The surface this binder covers is a patchwork of aromatic side chains on a helix and several strands, bordered by loops rich in glycine and charged residues. It belongs to a MobA-like NTP transferase domain-containing protein from Sulfolobaceae. Every structure and binding effect here is computed with a model rather than measured.

Target sequence: MKAIIMAGGKGTRLSPMKPFLEVCGKPMIQRVYDIAHKFAETVFIATVPSNPVYIEIVKTFNNVILTSGKGYEFDVIEAINRVGFPVLVFPSDTPFIPDRAIYTLLACQRDICTLFSRGKYVGISFWRKFGDDYEDVAIDYEISNVNTKEDLEKINKSCI

Starting minibinder, 92 residues: MSVVERIGRLLERIENSEFLSEFNDRLQEADNDKEKVRKAVEELLEKYGDKEPAIKELLEVLLEVLGDPEFDEIMDQAEMLVGRAIRKLAQR

Modelled complex:
């Protein structure tokens, strides 16, 4: 199994270095990396060369993929083309992902399976091949994305 | 049905590839700037609003989203869903 963490986002509402902001004493992207590595022997980080975070990513991680920044879905396709199948895809802003969420996703038999939590896409997906055979895998519990200062403050309070 | 689910369903109904491509380009350029999004939606509504009912409905939903407290998140989701719709249409 291989995994990709998408770290090429534009227009951050919180910080140009958002993936490296600390959650409970550890960089957020490192928390996602550690989760991904439970399920994948090789974890890649996808980023855009013009992104402010690029230099810190290449200093921190060995397996880095460059994408065009033309849009999330296009960047995911570009990254998967470099990595191959099967592959798990993660955002860089979900520091706490329960193992059961990944097991639920992996149980999906479609070619492309995407986690859908309480009316929104979390950014976690599983790809067996390209195509149009998508399933939105619903879960009834929240997986928190950290997008705002308020989100960061709230999640850091739950460490205790 | 959430706003994100509604946007996704409308995008799945749209068959005009020129609209989807132009819509994606305008959303990328806008980068979640509300005034740029409003301008893009209004211009696209004028150009494509009578082409397909789903196009008009989608663009009207986005005008409502401009006032939504979850605007940034909804727009991030819409950008992902547009890319998915373009790729699915190209597979047919």
């Amino acid at each position: 199994m291989k995994a990709i963490i998408m770290a090429g986002g534009k227009g951050t509402r919180l910080s140009p270095m958002k993936p490296f902001l600390e959650v409970c004493g550890k960089p957020m992207i490192q928390r996602v990396y550690d989760i991904a590595h439970k399920f994948a022997e090789t974890v890649f980080i996808a980023t855009v060369p013009s992104n402010p975070v690029y230099i810190e990513i290449v200093k921190t991680f060995n397996n880095v993929i460059l994408t065009s920044g033309k849009g999330y879905e296009f960047d995911v396709i570009e990254a998967i083309n470099r990595v191959g199948f099967p592959v798990l895809v993660f955002p860089s802003d979900t520091p706490f992902i329960p193992d059961r969420a990944i097991y639920t996703l992996l149980a999906c038999q479609r070619d492309i399976c995407t986690l859908f939590s309480r009316g929104k896409y979390v950014g976690i997906s599983f790809w067996r091949k390209f195509g149009d055979d998508y399933e939105d895998v619903a879960i009834d519990y929240e997986i928190s994305n950290v997008n705002t200062k308020e989100d960061l403050e709230k999640i850091n309070k739950s460490c205790i | 049905m959430s706003v994100v689910e509604r946007i996704g369903r409308l995008l799945e109904r749209i068959e005009n590839s020129e609209f989807l491509s132009e819509f994606n380009d305008r959303l990328q350029e806008a980068d979640n700037d509300k005034e740029k999004v409003r301008k893009a939606v209004e211009e696209l509504l004028e150009k494509y609003g009578d082409k397909e009912p789903a196009i008009k409905e989608l663009l009207e939903v986005l005008l409502e989203v401009l006032g939504d407290p979850e605007f940034d998140e909804i727009m991030d989701q819409a950008e992902m869903l547009v890319g998915r719709a373009i790729r699915k249409l190209a597979q047919r």

Each mutant is compared with the parent sequence, the best design so far, and only improvements are carried forward.

Q: How does p.Glu73Gln stack up against the parent sequence?

A: Roughly level in predicted binding. Neutralising this glutamate in binder helix 5 removes its salt bridge to target Lys120, so that ion pair seems dispensable.

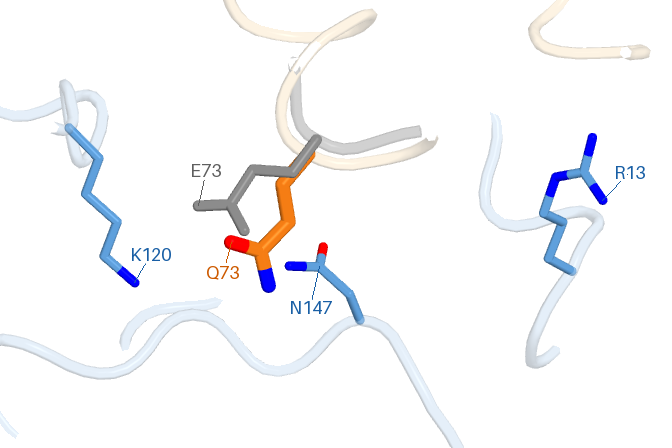
Binder p.Glu73Gln beside target Arg13, Lys120 and Asn147, with the old side chain gray, the new one orange and target residues blue. The close-ups each come from a single predicted structure, whose polar contacts are dashed; some don't hold up in repeat predictions, and the text doesn't count them.

Q: Is p.Leu81Met worse at binding?

A: No, it is predicted to be equivalent. Either hydrophobic side chain rests against target Tyr121 from helix 5, while other contacts shift without net effect.

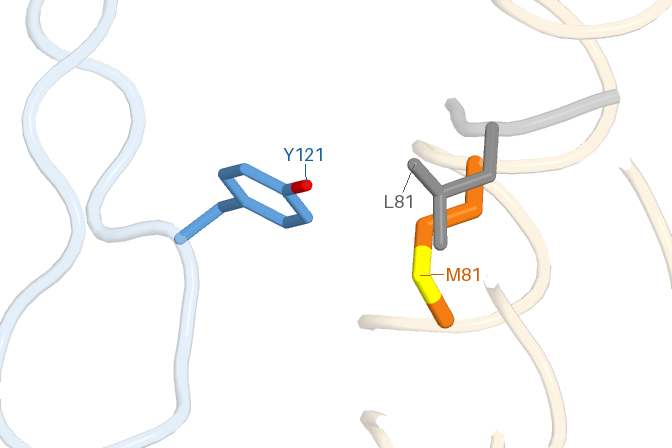
Binder p.Leu81Met beside target Tyr121.

Q: Does p.Asn24Glu + p.Gly83His favour or disfavour binding?

A: It strongly disfavours predicted binding. Binder Asn24, in helix 2, and Gly83, in helix 5, both graze target Phe74 beforehand. The mutant cannot be placed reliably, so contacts cannot apportion blame.

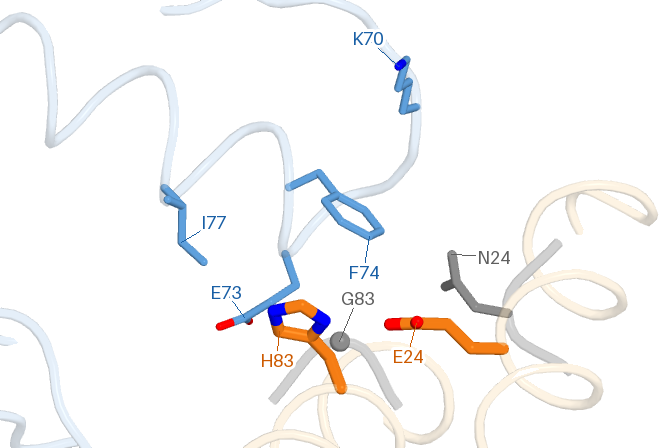
Binder p.Asn24Glu + p.Gly83His with target Lys70, Glu73, Phe74 and Ile77.

Q: Can p.Asp72Glu be regarded as beneficial?

A: No, it is inconsequential in the model. The longer acid in helix 5 preserves the salt bridge to target Arg13.

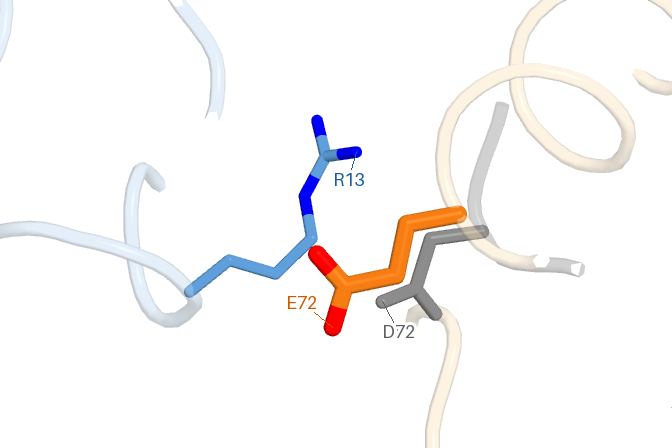
Binder p.Asp72Glu beside target Arg13.

Q: Would p.Gly83Tyr compromise the binder's hold?

A: Yes, severely, by prediction. The tyrosine meets target Glu73, but binder Gln28, Met80 and Ile86 lose their packing against target Lys70, Tyr72 and Phe74. Glycine probably permits a close approach that a side chain obstructs.

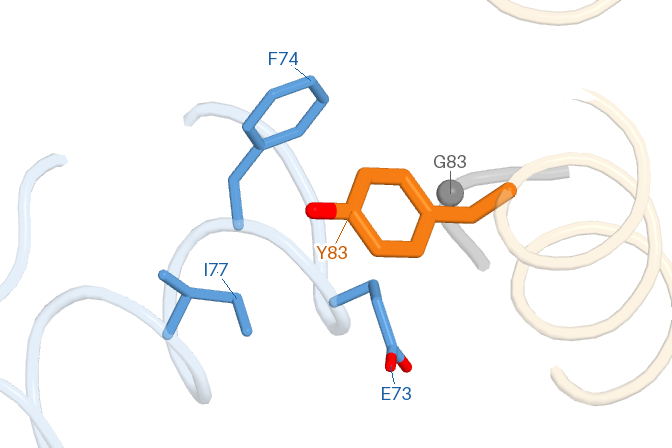
Binder p.Gly83Tyr with target Glu73, Phe74 and Ile77.

Q: How does p.Gly83Glu + p.Arg87Met + p.Lys88Asp compare with the parent sequence?

A: Behind it in predicted binding. Along helix 5, Glu83 gains hydrogen bonds to the target backbone, and Asp88 one to target Tyr134. Met87, however, gives up arginine's polar links to target Glu73, Gly131 and Tyr134, and two salt bridges vanish elsewhere. New contacts need not mean a better interface.

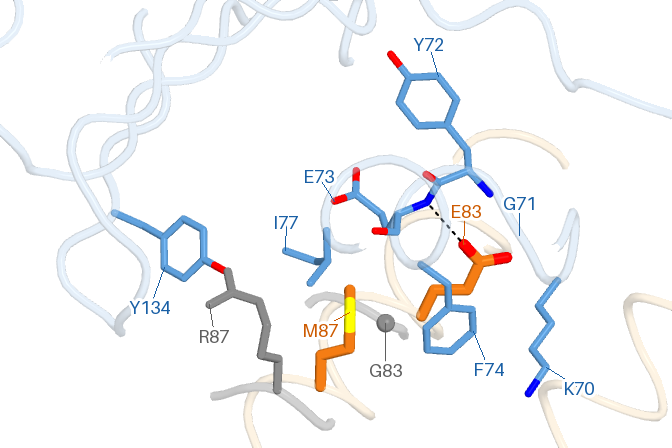
Binder p.Gly83Glu + p.Arg87Met with target Gly71, Glu73, Phe74 and Ile77.

Q: Is p.Asp72Tyr + p.Arg84Leu worse at binding?

A: Yes, it is predicted to be far worse. Helix 5 loses salt bridges from position 72 to target Arg13 and from position 84 to target Asp136, and the binder's N-terminal region sheds contacts. Either mutation could be responsible.

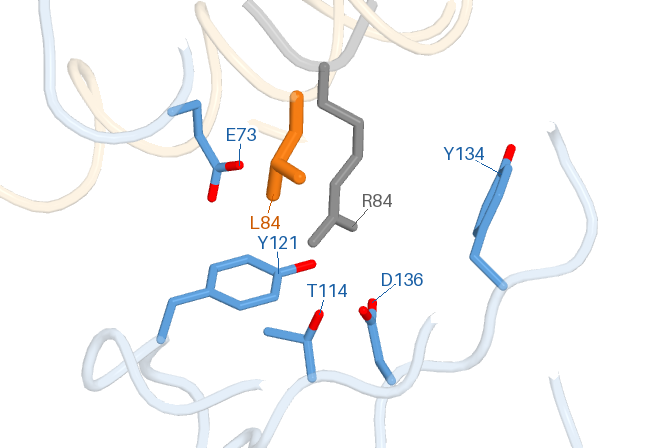
Binder p.Arg84Leu with target Glu73, Tyr134 and Asp136.

Q: Does p.Asp31Thr + p.Asp72Arg favour or disfavour binding?

A: It disfavours modelled binding. Thr31, in a binder loop, now only brushes target Lys10. Binder Arg72 sets a positive charge beside target Arg13, plausibly turning attraction into repulsion.

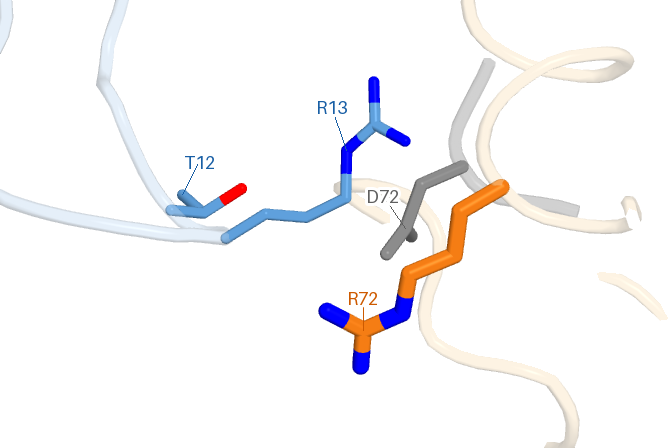
Binder p.Asp72Arg beside target Thr12 and Arg13.

Q: Can p.Asn24Met + p.Arg87Met + p.Lys88His be considered beneficial?

A: No, the predicted effect is negligible. Binder Met24 makes no lasting contact, His88 stays against target Tyr134, and Met87 keeps only target Ile77. The polar network of binder Arg87 thus looks replaceable, which points suspicion at Glu83 or Asp88 in the earlier triple mutant.

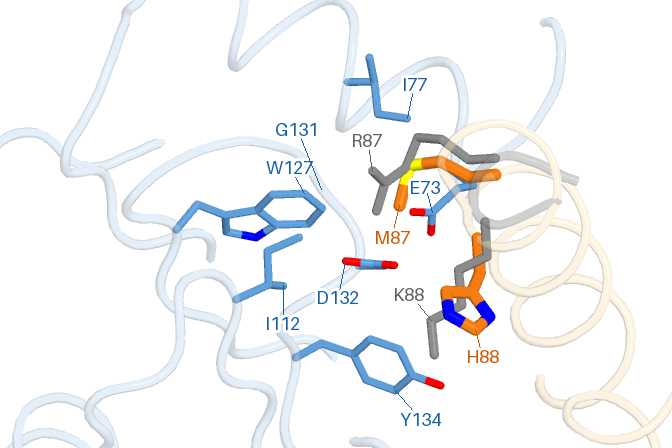
Binder p.Arg87Met + p.Lys88His with target Ile77, Asp132 and Tyr134.

Q: Would p.Met75Lys + p.Gly83Met compromise the hold?

A: Yes, it is expected to weaken. Position 75, in helix 5, has no steady target contact either way. Binder Met83 lies against target Gly71, Glu73 and Phe74, but salt bridges to target Arg13 and Lys120 are lost, again suggesting that filling this space displaces the binder.

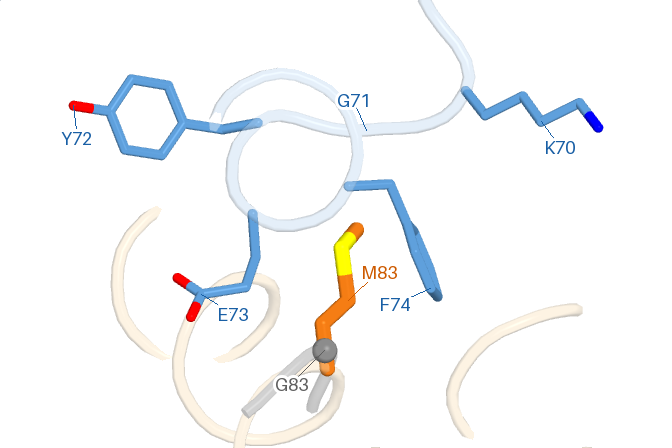
Binder p.Gly83Met with target Gly71, Glu73 and Phe74.

Q: How does p.Glu12Asp + p.Arg26Lys + p.Gln91His stack up?

A: Ahead in predicted binding, so it becomes the parent sequence. Asp12 and Lys26, in binder helices 1 and 2, make no persistent target contact. His91, ending helix 5, keeps target Gly131 and adds Asp132, while binder Arg87 loses two polar links. These contacts do not clearly explain the gain.

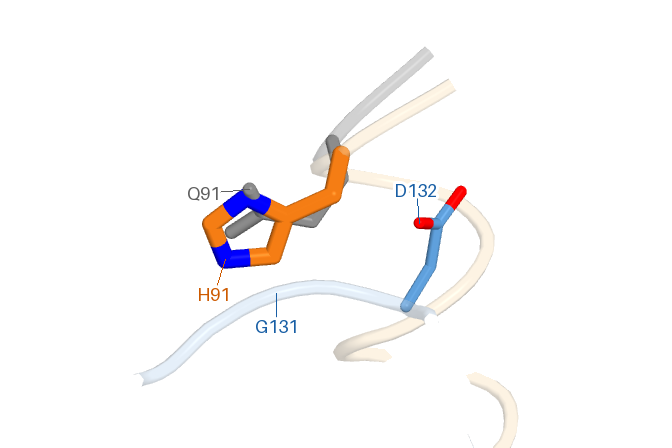
Binder p.Gln91His beside target Gly131 and Asp132.

Q: Is p.Leu81Gln + p.Arg84Met + p.Ile86Val worse than this parent sequence?

A: Yes, its computed binding is much worse. Binder Gln81 and Val86 still touch target Tyr121 and Phe74, but Met84 forfeits target Tyr134 and the Asp136 salt bridge. The same N-terminal contacts disappear as with Leu84, which implicates Arg84 without isolating it.

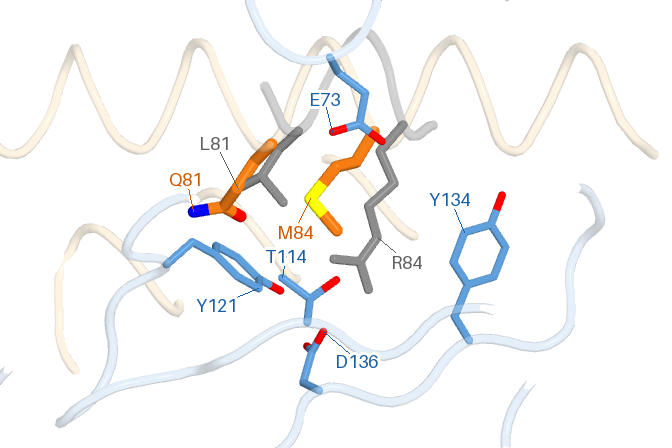
Binder p.Leu81Gln + p.Arg84Met with target Tyr121, Tyr134 and Asp136.

Q: Does p.Gln28Met favour or disfavour binding?

A: Neither, in the model. From helix 2, methionine keeps target Lys70 and also reaches Gly71, suggesting a position with some tolerance.

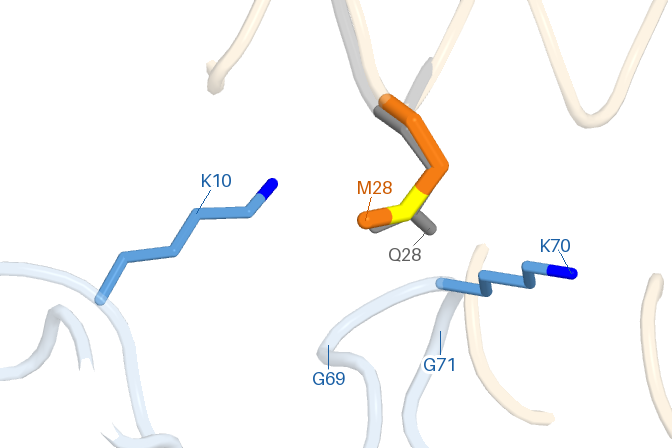
Binder p.Gln28Met beside target Lys70 and Gly71.

Q: Can p.Gln77Ile + p.Lys88His + p.Arg92Tyr be regarded as beneficial?

A: No, it is predicted to be highly detrimental, and no reliable complex emerges. His88 is tolerated in an earlier mutant, and the binder's terminal Arg92 only skims target Asp132. Suspicion falls on Ile77 in helix 5, whose side chain cannot reproduce glutamine's hydrogen bond to the backbone of target Tyr121.

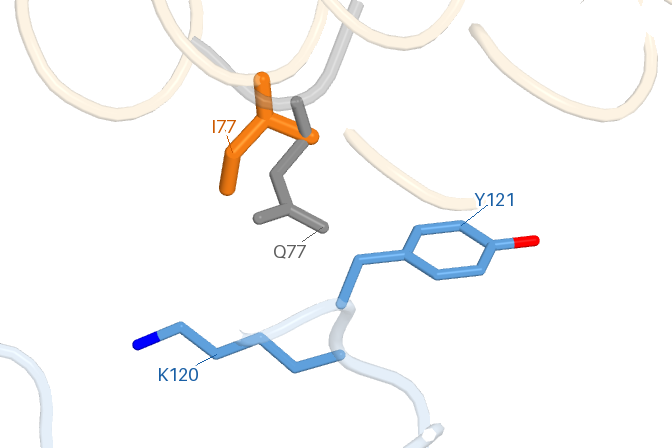
Binder p.Gln77Ile beside target Lys120 and Tyr121.

Q: Would p.Gln77Asn compromise the hold?

A: Unlikely; the predicted hold tightens, and the mutation joins the parent sequence. The shorter amide keeps both its packing and its backbone hydrogen bond with target Tyr121. Binder Asn24 and Arg87 gain hydrogen bonds to the backbone of target Lys70 and Gly131, perhaps because the binder settles closer.

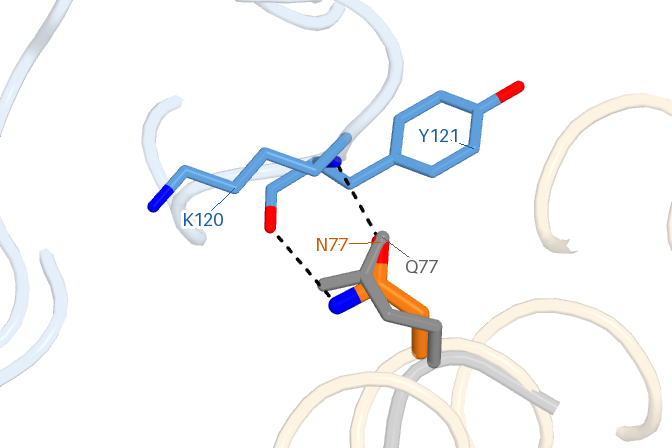
Binder p.Gln77Asn beside target Lys120 and Tyr121.

Q: How does p.Asp72His + p.Arg87His compare with the parent sequence?

A: Ahead of it in modelled binding, and both mutations are kept. Binder His72 trades the salt bridge with target Arg13 for packing. His87 lacks arginine's salt bridge to target Glu73, but retains hydrogen bonds to target Gly131 and Tyr134 while nestling among Ile77, Trp127, Phe130 and Tyr134. A polar ring plausibly suits this aromatic pocket, though neither mutation is tested alone.

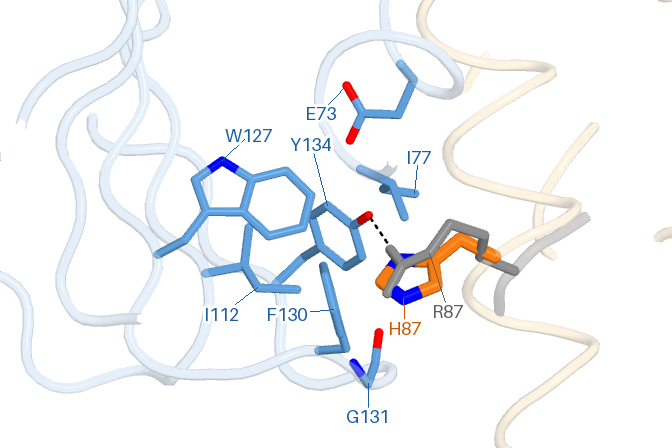
Binder p.Arg87His with target Ile77, Trp127, Phe130, Gly131 and Tyr134.

Q: Is p.Ser2Gln + p.Asn24Asp + p.Asn77Leu worse at binding?

A: Yes, far worse by prediction. The N-terminal loop, helix 2 and helix 5 each lose a hydrogen bond to the target backbone, at Gly119, Lys70 and Tyr121 respectively. Binder Leu77 still touches that tyrosine, hinting that packing alone is insufficient.

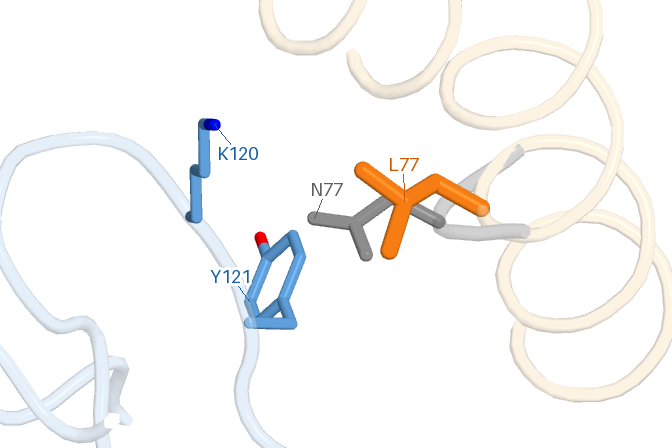
Binder p.Asn77Leu beside target Lys120 and Tyr121.

Q: Does p.Gln28Asp + p.Gly83Asn favour or disfavour binding?

A: It heavily disfavours predicted binding. The shorter binder Asp28 scarcely reaches target Lys70, Asn83 presses on target Glu73, and binder Asn24 loses target Lys70 and Phe74. Crowding at position 83 is again a plausible contributor.

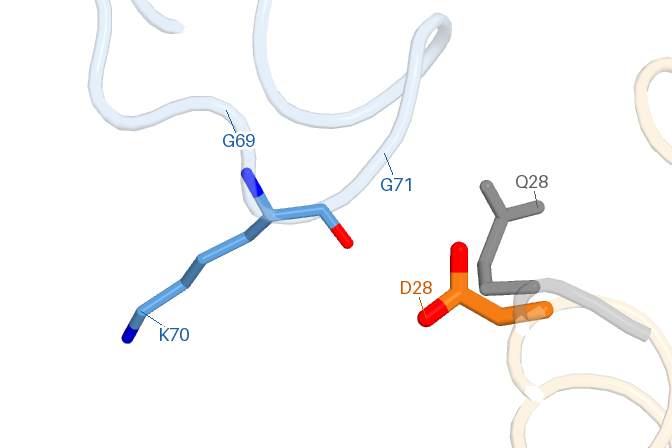
Binder p.Gln28Asp beside target Gly69, Lys70 and Gly71.

The best design overall carries p.Glu12Asp + p.Arg26Lys + p.Asp72His + p.Gln77Asn + p.Arg87His + p.Gln91His. Its interface is modelled with confidence, and it is predicted to bind far better than the start.

Final sequence: MSVVERIGRLLDRIENSEFLSEFNDKLQEADNDKEKVRKAVEELLEKYGDKEPAIKELLEVLLEVLGDPEFHEIMDNAEMLVGRAIHKLAHR

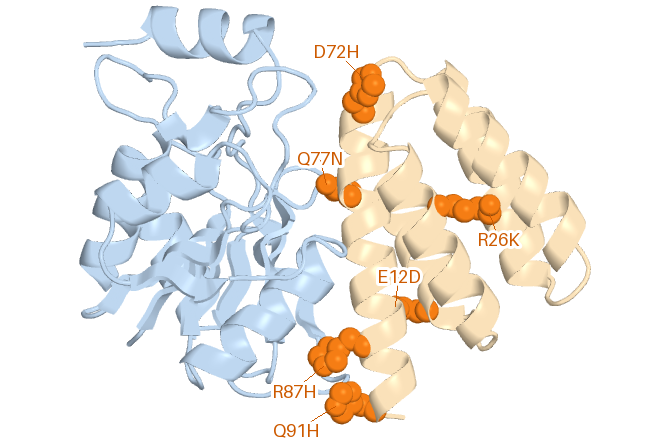
The final complex, with the target pale blue, the binder pale orange and side chains that differ from the start as orange spheres.

So what does this target want? The predictions favour an interface carried by binder helix 5. They favour a short amide at 77 to hydrogen-bond to the backbone of target Tyr121, and glycine at 83. With less certainty, because the mutations come in groups, they favour arginine at 84 for target Asp136 and histidine at 87 for the aromatic pocket. Hydrophobic binder residues 80, 81 and 86 cover target Tyr121 and Phe74, binder Asp76 pairs with target Arg13, and binder Ser2 and Asn24 add hydrogen bonds to the target backbone.

Binder positions 72 and 73 appear able to do without their negative charge, although arginine at 72 is suspect. The predictions argue against hydrophobic replacements at 77 or 84 and, most consistently, against adding a side chain at 83.